User: Here are a target, a TFIIS-type domain-containing protein, and an antibody Fv designed against it.

Target: MKVTYTTNNKRISAEIEGDSHRDIFAEISKFQEVFEQSVCGKCGSENIKFVVRTVDDNQYYELRCADCGARLSFGAMKKGGGLFPKRKDSDGNWLPDSGWVKWNPKTEKNE

Starting design: VH: EVQLQQSGAELVRPGALVKLSCKASGFTSGSRLIHWVKQRPEQGLELIGWIYLNSGSKIYDPKFQDKASITADTSSNTAYLQLSSLTSEDTAVYYCARYRNNKLDYWGQGTTLTVSS VL: DIKMTQSPSSMSASLGESVTITCKASRDISVWLSWYQQKPWKSPKTLIYYADDLADGVPSRFSGSGSGQDYSLTISSLESDDTATYYCLQSQGPLLTFGSGTKLELK

Predicted structure:
Amino acid sequence: MKVTYTTNNKRISAEIEGDSHRDIFAEISKFQEVFEQSVCGKCGSENIKFVVRTVDDNQYYELRCADCGARLSFGAMKKGGGLFPKRKDSDGNWLPDSGWVKWNPKTEKNE
Amino acid sequence: EVQLQQSGAELVRPGALVKLSCKASGFTSGSRLIHWVKQRPEQGLELIGWIYLNSGSKIYDPKFQDKASITADTSSNTAYLQLSSLTSEDTAVYYCARYRNNKLDYWGQGTTLTVSS
Amino acid sequence: DIKMTQSPSSMSASLGESVTITCKASRDISVWLSWYQQKPWKSPKTLIYYADDLADGVPSRFSGSGSGQDYSLTISSLESDDTATYYCLQSQGPLLTFGSGTKLELK
Repeated sequence: MKVTYTTNNKRISAEIEGDSHRDIFAEISKFQEVFEQSVCGKCGSENIKFVVRTVDDNQYYELRCADCGARLSFGAMKKGGGLFPKRKDSDGNWLPDSGWVKWNPKTEKNE
Repeated sequence: EVQLQQSGAELVRPGALVKLSCKASGFTSGSRLIHWVKQRPEQGLELIGWIYLNSGSKIYDPKFQDKASITADTSSNTAYLQLSSLTSEDTAVYYCARYRNNKLDYWGQGTTLTVSS
Repeated sequence: DIKMTQSPSSMSASLGESVTITCKASRDISVWLSWYQQKPWKSPKTLIYYADDLADGVPSRFSGSGSGQDYSLTISSLESDDTATYYCLQSQGPLLTFGSGTKLELK
């Protein structure tokens, strides 16, 4: 089976293949976790950029708000190349603002 | 160049409803996030709320949640501020302003609303 | 919510003097503070953002400082055209809060 899924903002379409409705449903869910993050949790902007930065041969995947500079970081799954938004801190508590944090250009750190 | 053109002055009676407009032009790129700001005579600036013109996504300051309705027409890049159940406390100048880079960088000329019995 | 306490509420100063206006936030807002000038009968105009960065076209005699909870706007070599009301604005979260304003008049 093959379906086409188009994001709510209509900017991205994907063809998703699976052996069953359950397989297609699961793949759509994984796709949405990455590509339907379309609103900055800090300022409400929809001007969102996909960014991959490399530090010492490690790649970091994030969304950046082009209006306020806030960022949403993604974790990588061990296999399959999947990404998931980081929504909890190191203590397991839910981050505010759907995991979006501001980037301070003066200190060059997330806050 | 970004410009925000607001609708003209309004004189209305208490209890009435009014709809103010803010037309954005000159956006080559960047934010379409518009804030509405109230300024009563000889008083300070207050945030009413904001709207993203492309999607209509919006937030209100709690003080204005039952007074104001913010909408947008994406085809004309126009934001609207509707105020209901008008009283003398609604007499003010209303501004729209564009938010980008953690600042309100472009402002409309303001619309004077007078609520008079 | 974040409250902004701006002082003084009004002040008088002479041409060529330096004046300082302050804002205090009710909690840490880091560098997410901006300053606005509103001349009589005019819309506000951005002066400073990120606490101390000058907006385009703003004279260098305007300067901002501060971080955390305490912020200042300084106007050096005051000119007659600086007669205005000045506001700070916090932009930490999605809801913005203005200071109450400082009316600056020339003696």

How does the antibody sit?

Model: Every structure and binding change here is a computational prediction, not an observation. H: and L: mark heavy- and light-chain residues, unprefixed residues are the target's, and numbering is sequential along each chain.

The heavy chain covers two target loops. CDR-H2 lies along Cys43 to Glu46, while CDR-H1 and CDR-H3 meet around Cys43, Asp67 and Cys68. The light chain mostly faces the strand from Lys102 to Asn104 and the loop after it, with L:Trp32 against the strand and L:Asp52 and L:Asp53 pairing with Lys106.

User: What does changing H:arginine 100 to lysine do?

Model: Predicted binding is improved. In CDR-H3, the arginine only rests against Asp67, whereas lysine forms a salt bridge with it. Both are positive, so lysine probably places its charge better. H:Tyr99 also gains contact with Cys68, although hydrogen bonds from H:Ser31 to Asp67 and from H:Asn102 to the Cys68 backbone are lost. The mutation is kept.

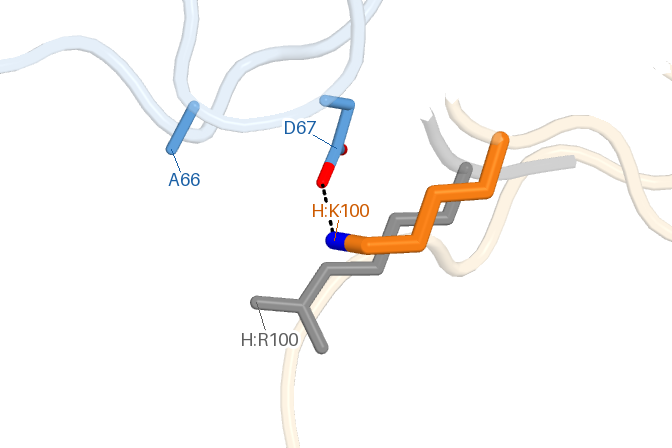
H:arginine 100 to lysine beside Ala66 and Asp67, with the old side chain gray, the new one orange and target residues blue. Only one of the repeated predictions is pictured each time, with dashes for its possible hydrogen bonds; the text goes by what most predictions agree on, which may be fewer bonds.

User: And L:serine 30 to glutamine?

Model: This mutant ranks far worse than the best design so far. The CDR-L1 serine hydrogen-bonds to Glu111. Glutamine may be too long for that spot, but the mutant cannot be placed reliably on the target, so the cause is uncertain.

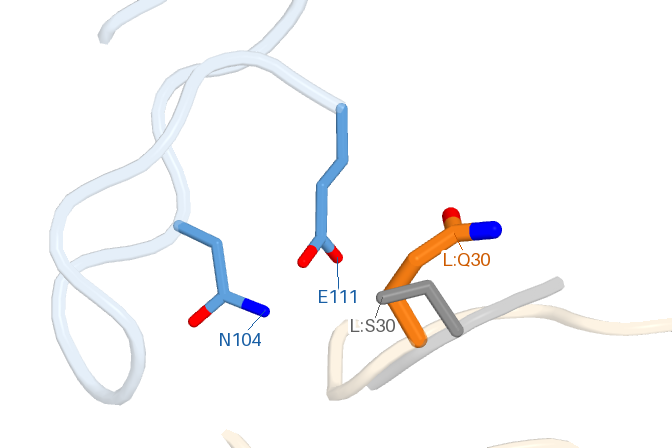
L:serine 30 to glutamine, with the target's Asn104 and Glu111.

User: What about H:tyrosine 99 to valine?

Model: Computed binding goes down sharply. The CDR-H3 tyrosine lies against Cys43 and Cys68, spanning both target loops. A short, branched valine presumably cannot do that, though there is no trustworthy structure to confirm it.

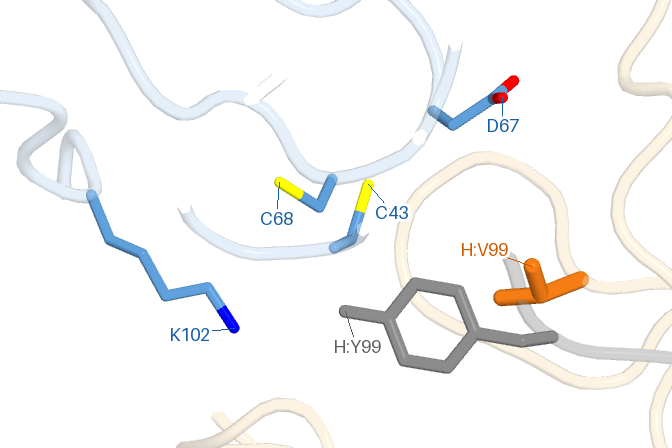
H:tyrosine 99 to valine, with the target's Cys43, Asp67, Cys68 and Lys102.

User: How does L:proline 94 to lysine fare?

Model: It ranks better and is carried forward. Proline in CDR-L3 leans on Lys42; lysine contacts Gly41 and Cys43 and makes a backbone-to-backbone hydrogen bond with Lys42. Removing proline's ring frees the backbone, which may let the loops fit more closely. The lost hydrogen bonds of H:Ser31 and H:Asn102 return, while H:Leu33 leaves Cys43.

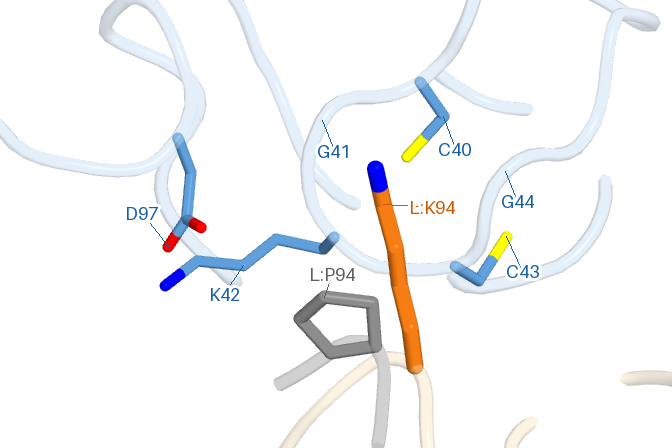
L:proline 94 to lysine, with the target's Cys40 through Gly44 and Asp97.

User: What happens with L:glutamine 92 to tyrosine?

Model: Predicted binding is reduced. This CDR-L3 glutamine hydrogen-bonds through its backbone to the target's Lys102, while tyrosine only grazes Lys42, Lys102 and Glu111. The bulky ring may shift the backbone, and a new contact between L:Val31 and Asn104 does not compensate.

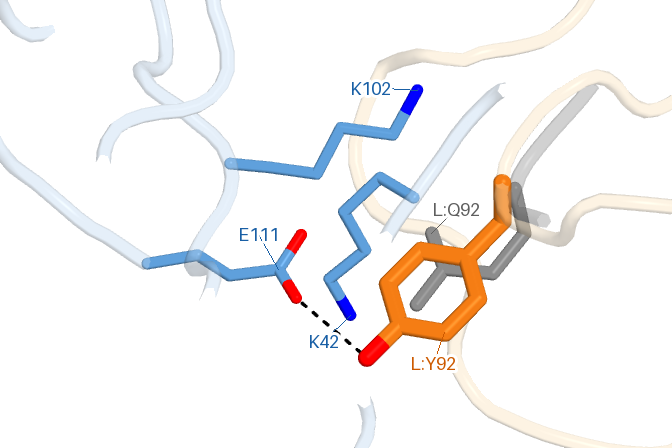
L:glutamine 92 to tyrosine, with the target's Lys42, Lys102 and Glu111.

User: And H:asparagine 102 to serine?

Model: The mutant ranks worse. From CDR-H3, asparagine hydrogen-bonds to both the Cys68 backbone and the target's Lys102. Serine hardly reaches these or Asp67, and seems too short to link them. L:Val31 again picks up Asn104, but the asparagine stays.

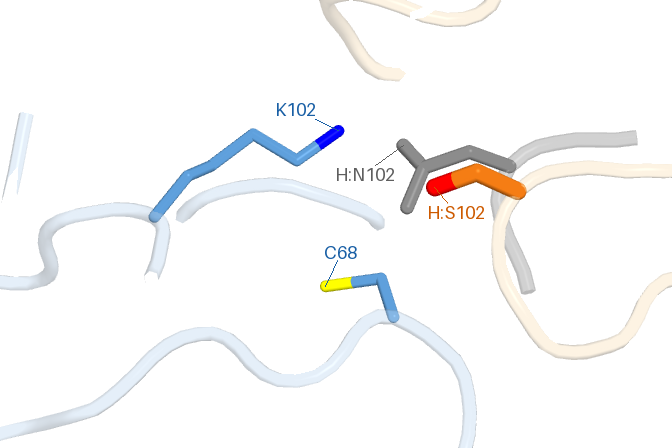
H:asparagine 102 to serine, with the target's Cys68 and Lys102.

User: What about H:asparagine 102 to lysine?

Model: Predicted binding is greatly reduced. Lysine cannot accept a hydrogen bond as asparagine's amide can, and it would bring a positive charge near the target's Lys102. Repulsion is plausible, but no dependable bound arrangement emerges for this mutant.

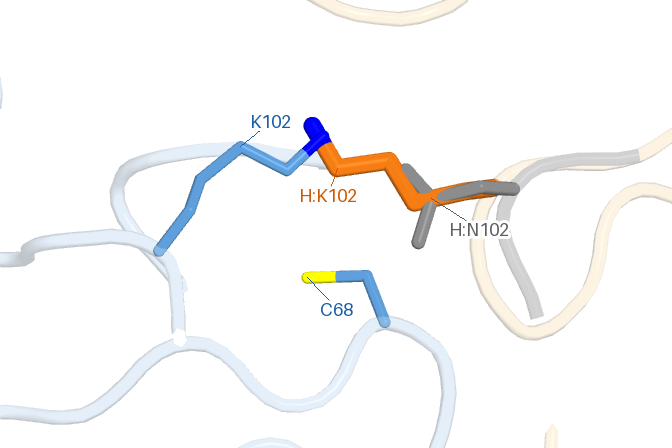
H:asparagine 102 to lysine, overlaid on the earlier design's pose, with the target's Cys68 and Lys102.

User: What does L:tyrosine 50 to valine do?

Model: Predicted binding is essentially unchanged. The CDR-L2 tyrosine sits against Pro105; valine touches both Pro105 and Lys106, and H:Asn102 gains packing against Cys68. A smaller hydrophobic group appears sufficient here, but the best design so far keeps its tyrosine.

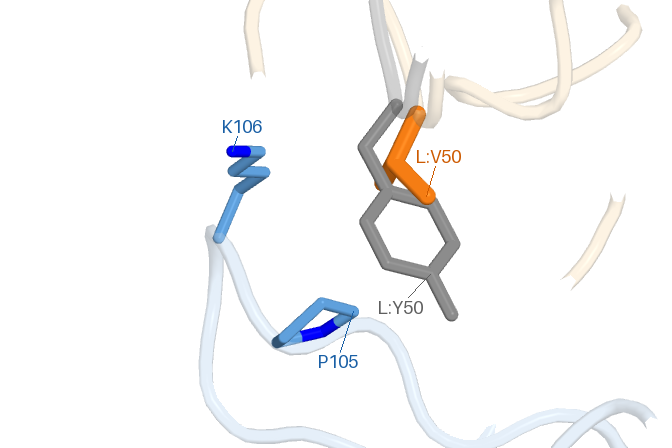
L:tyrosine 50 to valine, with the target's Pro105 and Lys106.

User: And L:valine 31 to isoleucine?

Model: Computed binding goes up, and the mutation is kept. Valine in CDR-L1 contacts Lys106, while isoleucine, one carbon larger, reaches Asn104 as well. That extra coverage apparently outweighs L:Trp32 losing touch with Pro105.

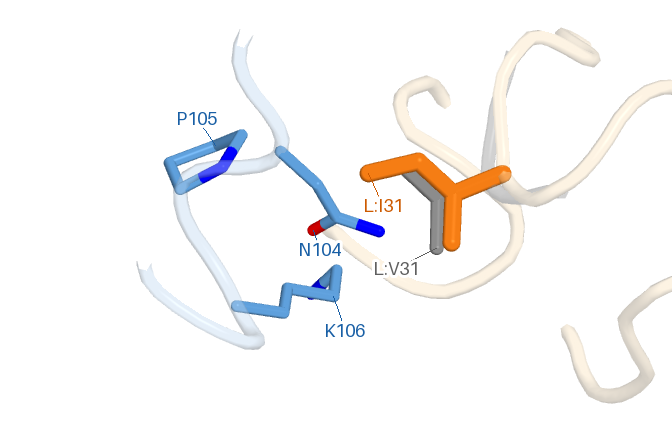
L:valine 31 to isoleucine, with the target's Asn104, Pro105 and Lys106.

User: How does H:tyrosine 99 to lysine compare?

Model: It ranks far worse. Tyrosine's packing against Cys43 and Cys68 gives way to glancing contact with Cys43 and Asp67. The H:Lys100 salt bridge to Asp67 disappears, and H:Leu33 and H:Tyr52 both leave Ser45. Together with the valine mutant, this suggests that the ring supports the surrounding interface.

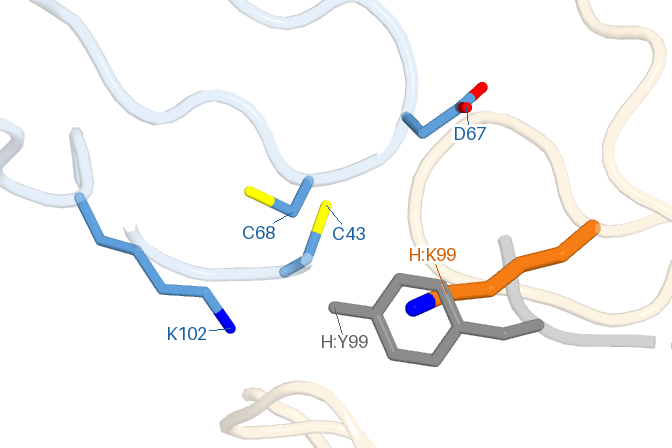
H:tyrosine 99 to lysine, with the target's Cys43, Asp67, Cys68 and Lys102.

User: What about H:asparagine 102 to tyrosine?

Model: Computed binding goes down. Tyrosine lies against the target's Cys68 and Lys102 but makes neither of asparagine's hydrogen bonds. Although L:Gln92 gains a hydrogen bond to that lysine, H:Tyr99 loses Cys68, and L:Lys94 loses Gly41 and its backbone bond to Lys42. Bulk seems a poor substitute for the amide.

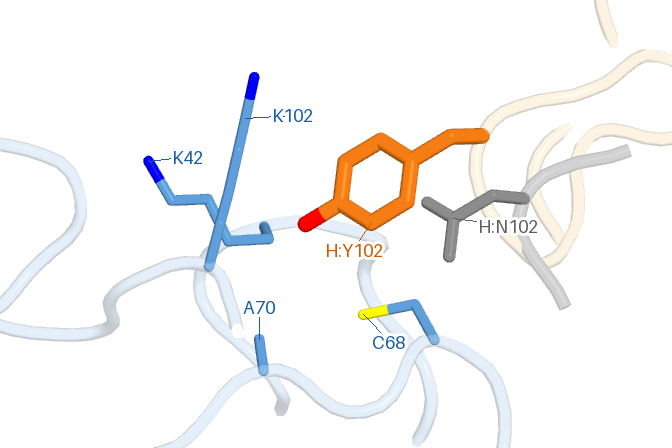
H:asparagine 102 to tyrosine, with the target's Lys42, Cys68, Ala70 and Lys102.

User: And H:asparagine 102 to serine, now that L:Ile31 is present?

Model: Again it ranks worse. This time serine keeps the hydrogen bond to the target's Lys102, and L:Trp32 regains Pro105, but the bond to the Cys68 backbone is missing. These replacements suggest that the position needs to hydrogen-bond to both partners at once.

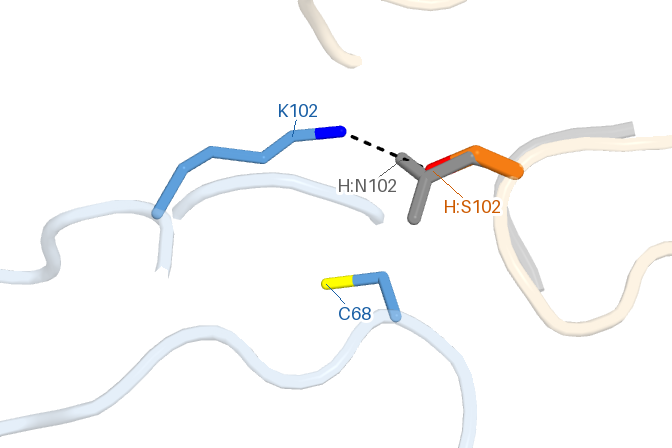
H:asparagine 102 to serine, beside the target's Cys68 and Lys102.

User: What comes of L:glycine 93 to serine?

Model: It ranks about the same, so glycine stays. Either residue at this CDR-L3 position only brushes Lys42. The backbone bond between L:Lys94 and Lys42 is lost at no evident cost, so that bond alone probably does not explain the earlier gain from L:Lys94.

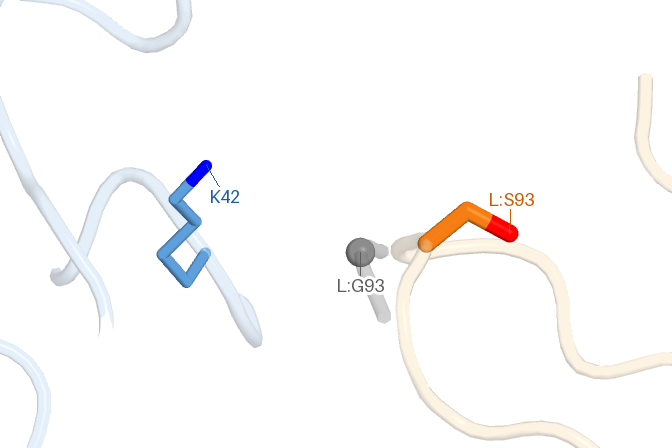
L:glycine 93 to serine, with the target's Lys42.

User: How about H:serine 57 to arginine?

Model: Predicted binding is improved, making this the best design so far. The CDR-H2 serine hydrogen-bonds to Glu46. Arginine forms a salt bridge with it, hydrogen-bonds to the Gly44 backbone and rests against Val39. Its length and positive tip seem well matched to this loop's acidic side chain and accessible backbone.

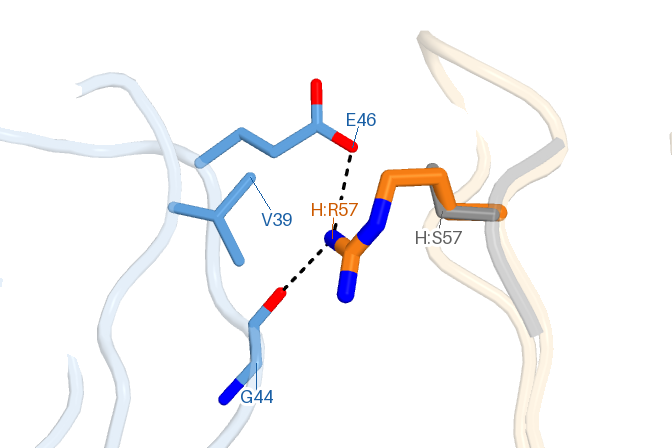
H:serine 57 to arginine, with the target's Val39, Gly44 and Glu46.

User: And L:aspartate 52 to glutamine?

Model: This leaves predicted binding about unchanged, and it is not kept. The CDR-L2 salt bridge to Lys106 dwindles to a faint contact, and L:Ile31 trades Lys106 for Pro105. The bridge may be dispensable because L:Asp53 also pairs with Lys106.

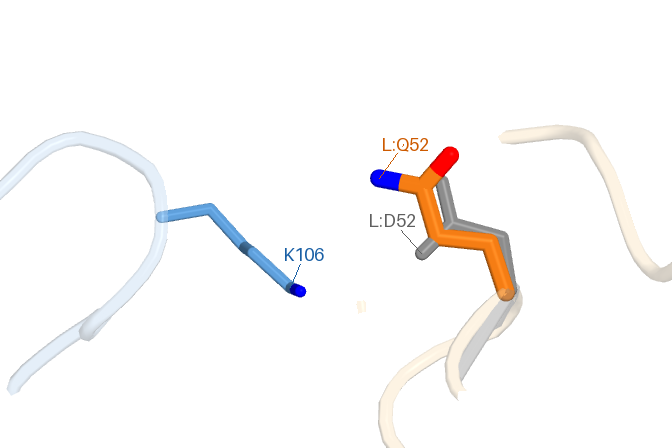
L:aspartate 52 to glutamine, with the target's Lys106.

User: What does H:leucine 33 to threonine do?

Model: The mutant ranks worse. Leucine in CDR-H1 sits against Ser45, whereas threonine hydrogen-bonds to Asp67. H:Asn102 gains a backbone bond to Asp67, H:Tyr52 moves from Ser45 to Asn47, and L:Ile31 adds Pro105. However, H:Arg57 loses its salt bridge to Glu46 and H:Tyr99 loses Cys43, which probably costs more than the new contacts supply.

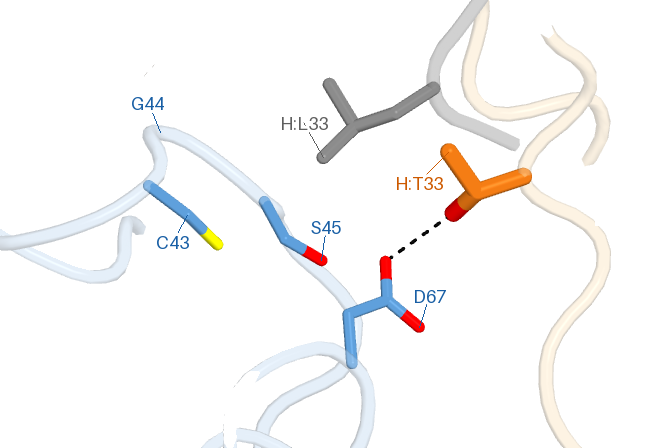
H:leucine 33 to threonine, with the target's Cys43, Gly44, Ser45 and Asp67.

User: Which design is best overall?

Model: The one combining H:arginine 100 to lysine, L:proline 94 to lysine, L:valine 31 to isoleucine and H:serine 57 to arginine. It ranks far better than the starting design, and its interface is predicted with confidence.

Final design: VH: EVQLQQSGAELVRPGALVKLSCKASGFTSGSRLIHWVKQRPEQGLELIGWIYLNSGRKIYDPKFQDKASITADTSSNTAYLQLSSLTSEDTAVYYCARYKNNKLDYWGQGTTLTVSS VL: DIKMTQSPSSMSASLGESVTITCKASRDISIWLSWYQQKPWKSPKTLIYYADDLADGVPSRFSGSGSGQDYSLTISSLESDDTATYYCLQSQGKLLTFGSGTKLELK

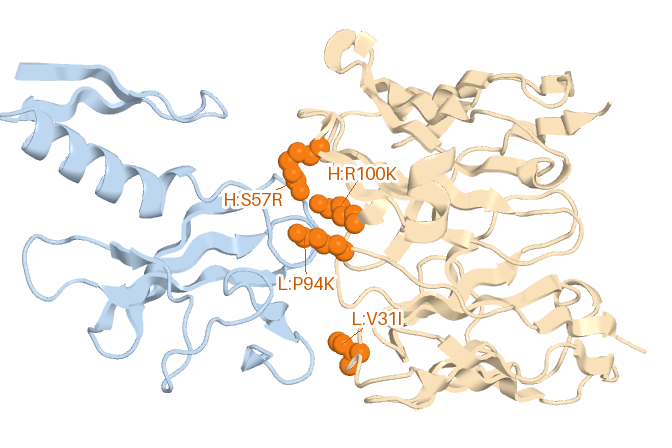
The whole final complex, with the target pale blue, the antibody pale orange and side chains that differ from the start as orange spheres.

User: What does this target want from a binder?

Model: The predictions favor well-placed positive charges facing its acidic loop residues: H:Lys100 at Asp67 and H:Arg57 at Glu46. They favor an aromatic H:Tyr99 across Cys43 and Cys68, and the compact amide of H:Asn102 linking the Cys68 backbone to the target's Lys102. Around that core, they prefer hydrophobic H:Leu33 at Ser45 and L:Ile31 at Asn104 and Lys106, small polar L:Ser30 at Glu111, and L:Lys94 over proline beside Gly41 to Cys43.

L:Tyr50, L:Asp52 and L:Gly93 each tolerate the one substitution tried. For predicted binding, the changes to avoid are removing the H:Tyr99 ring, making H:Asn102 shorter, bulkier or positive, enlarging L:Ser30 or L:Gln92, and gaining a hydrogen bond at the expense of neighboring contacts.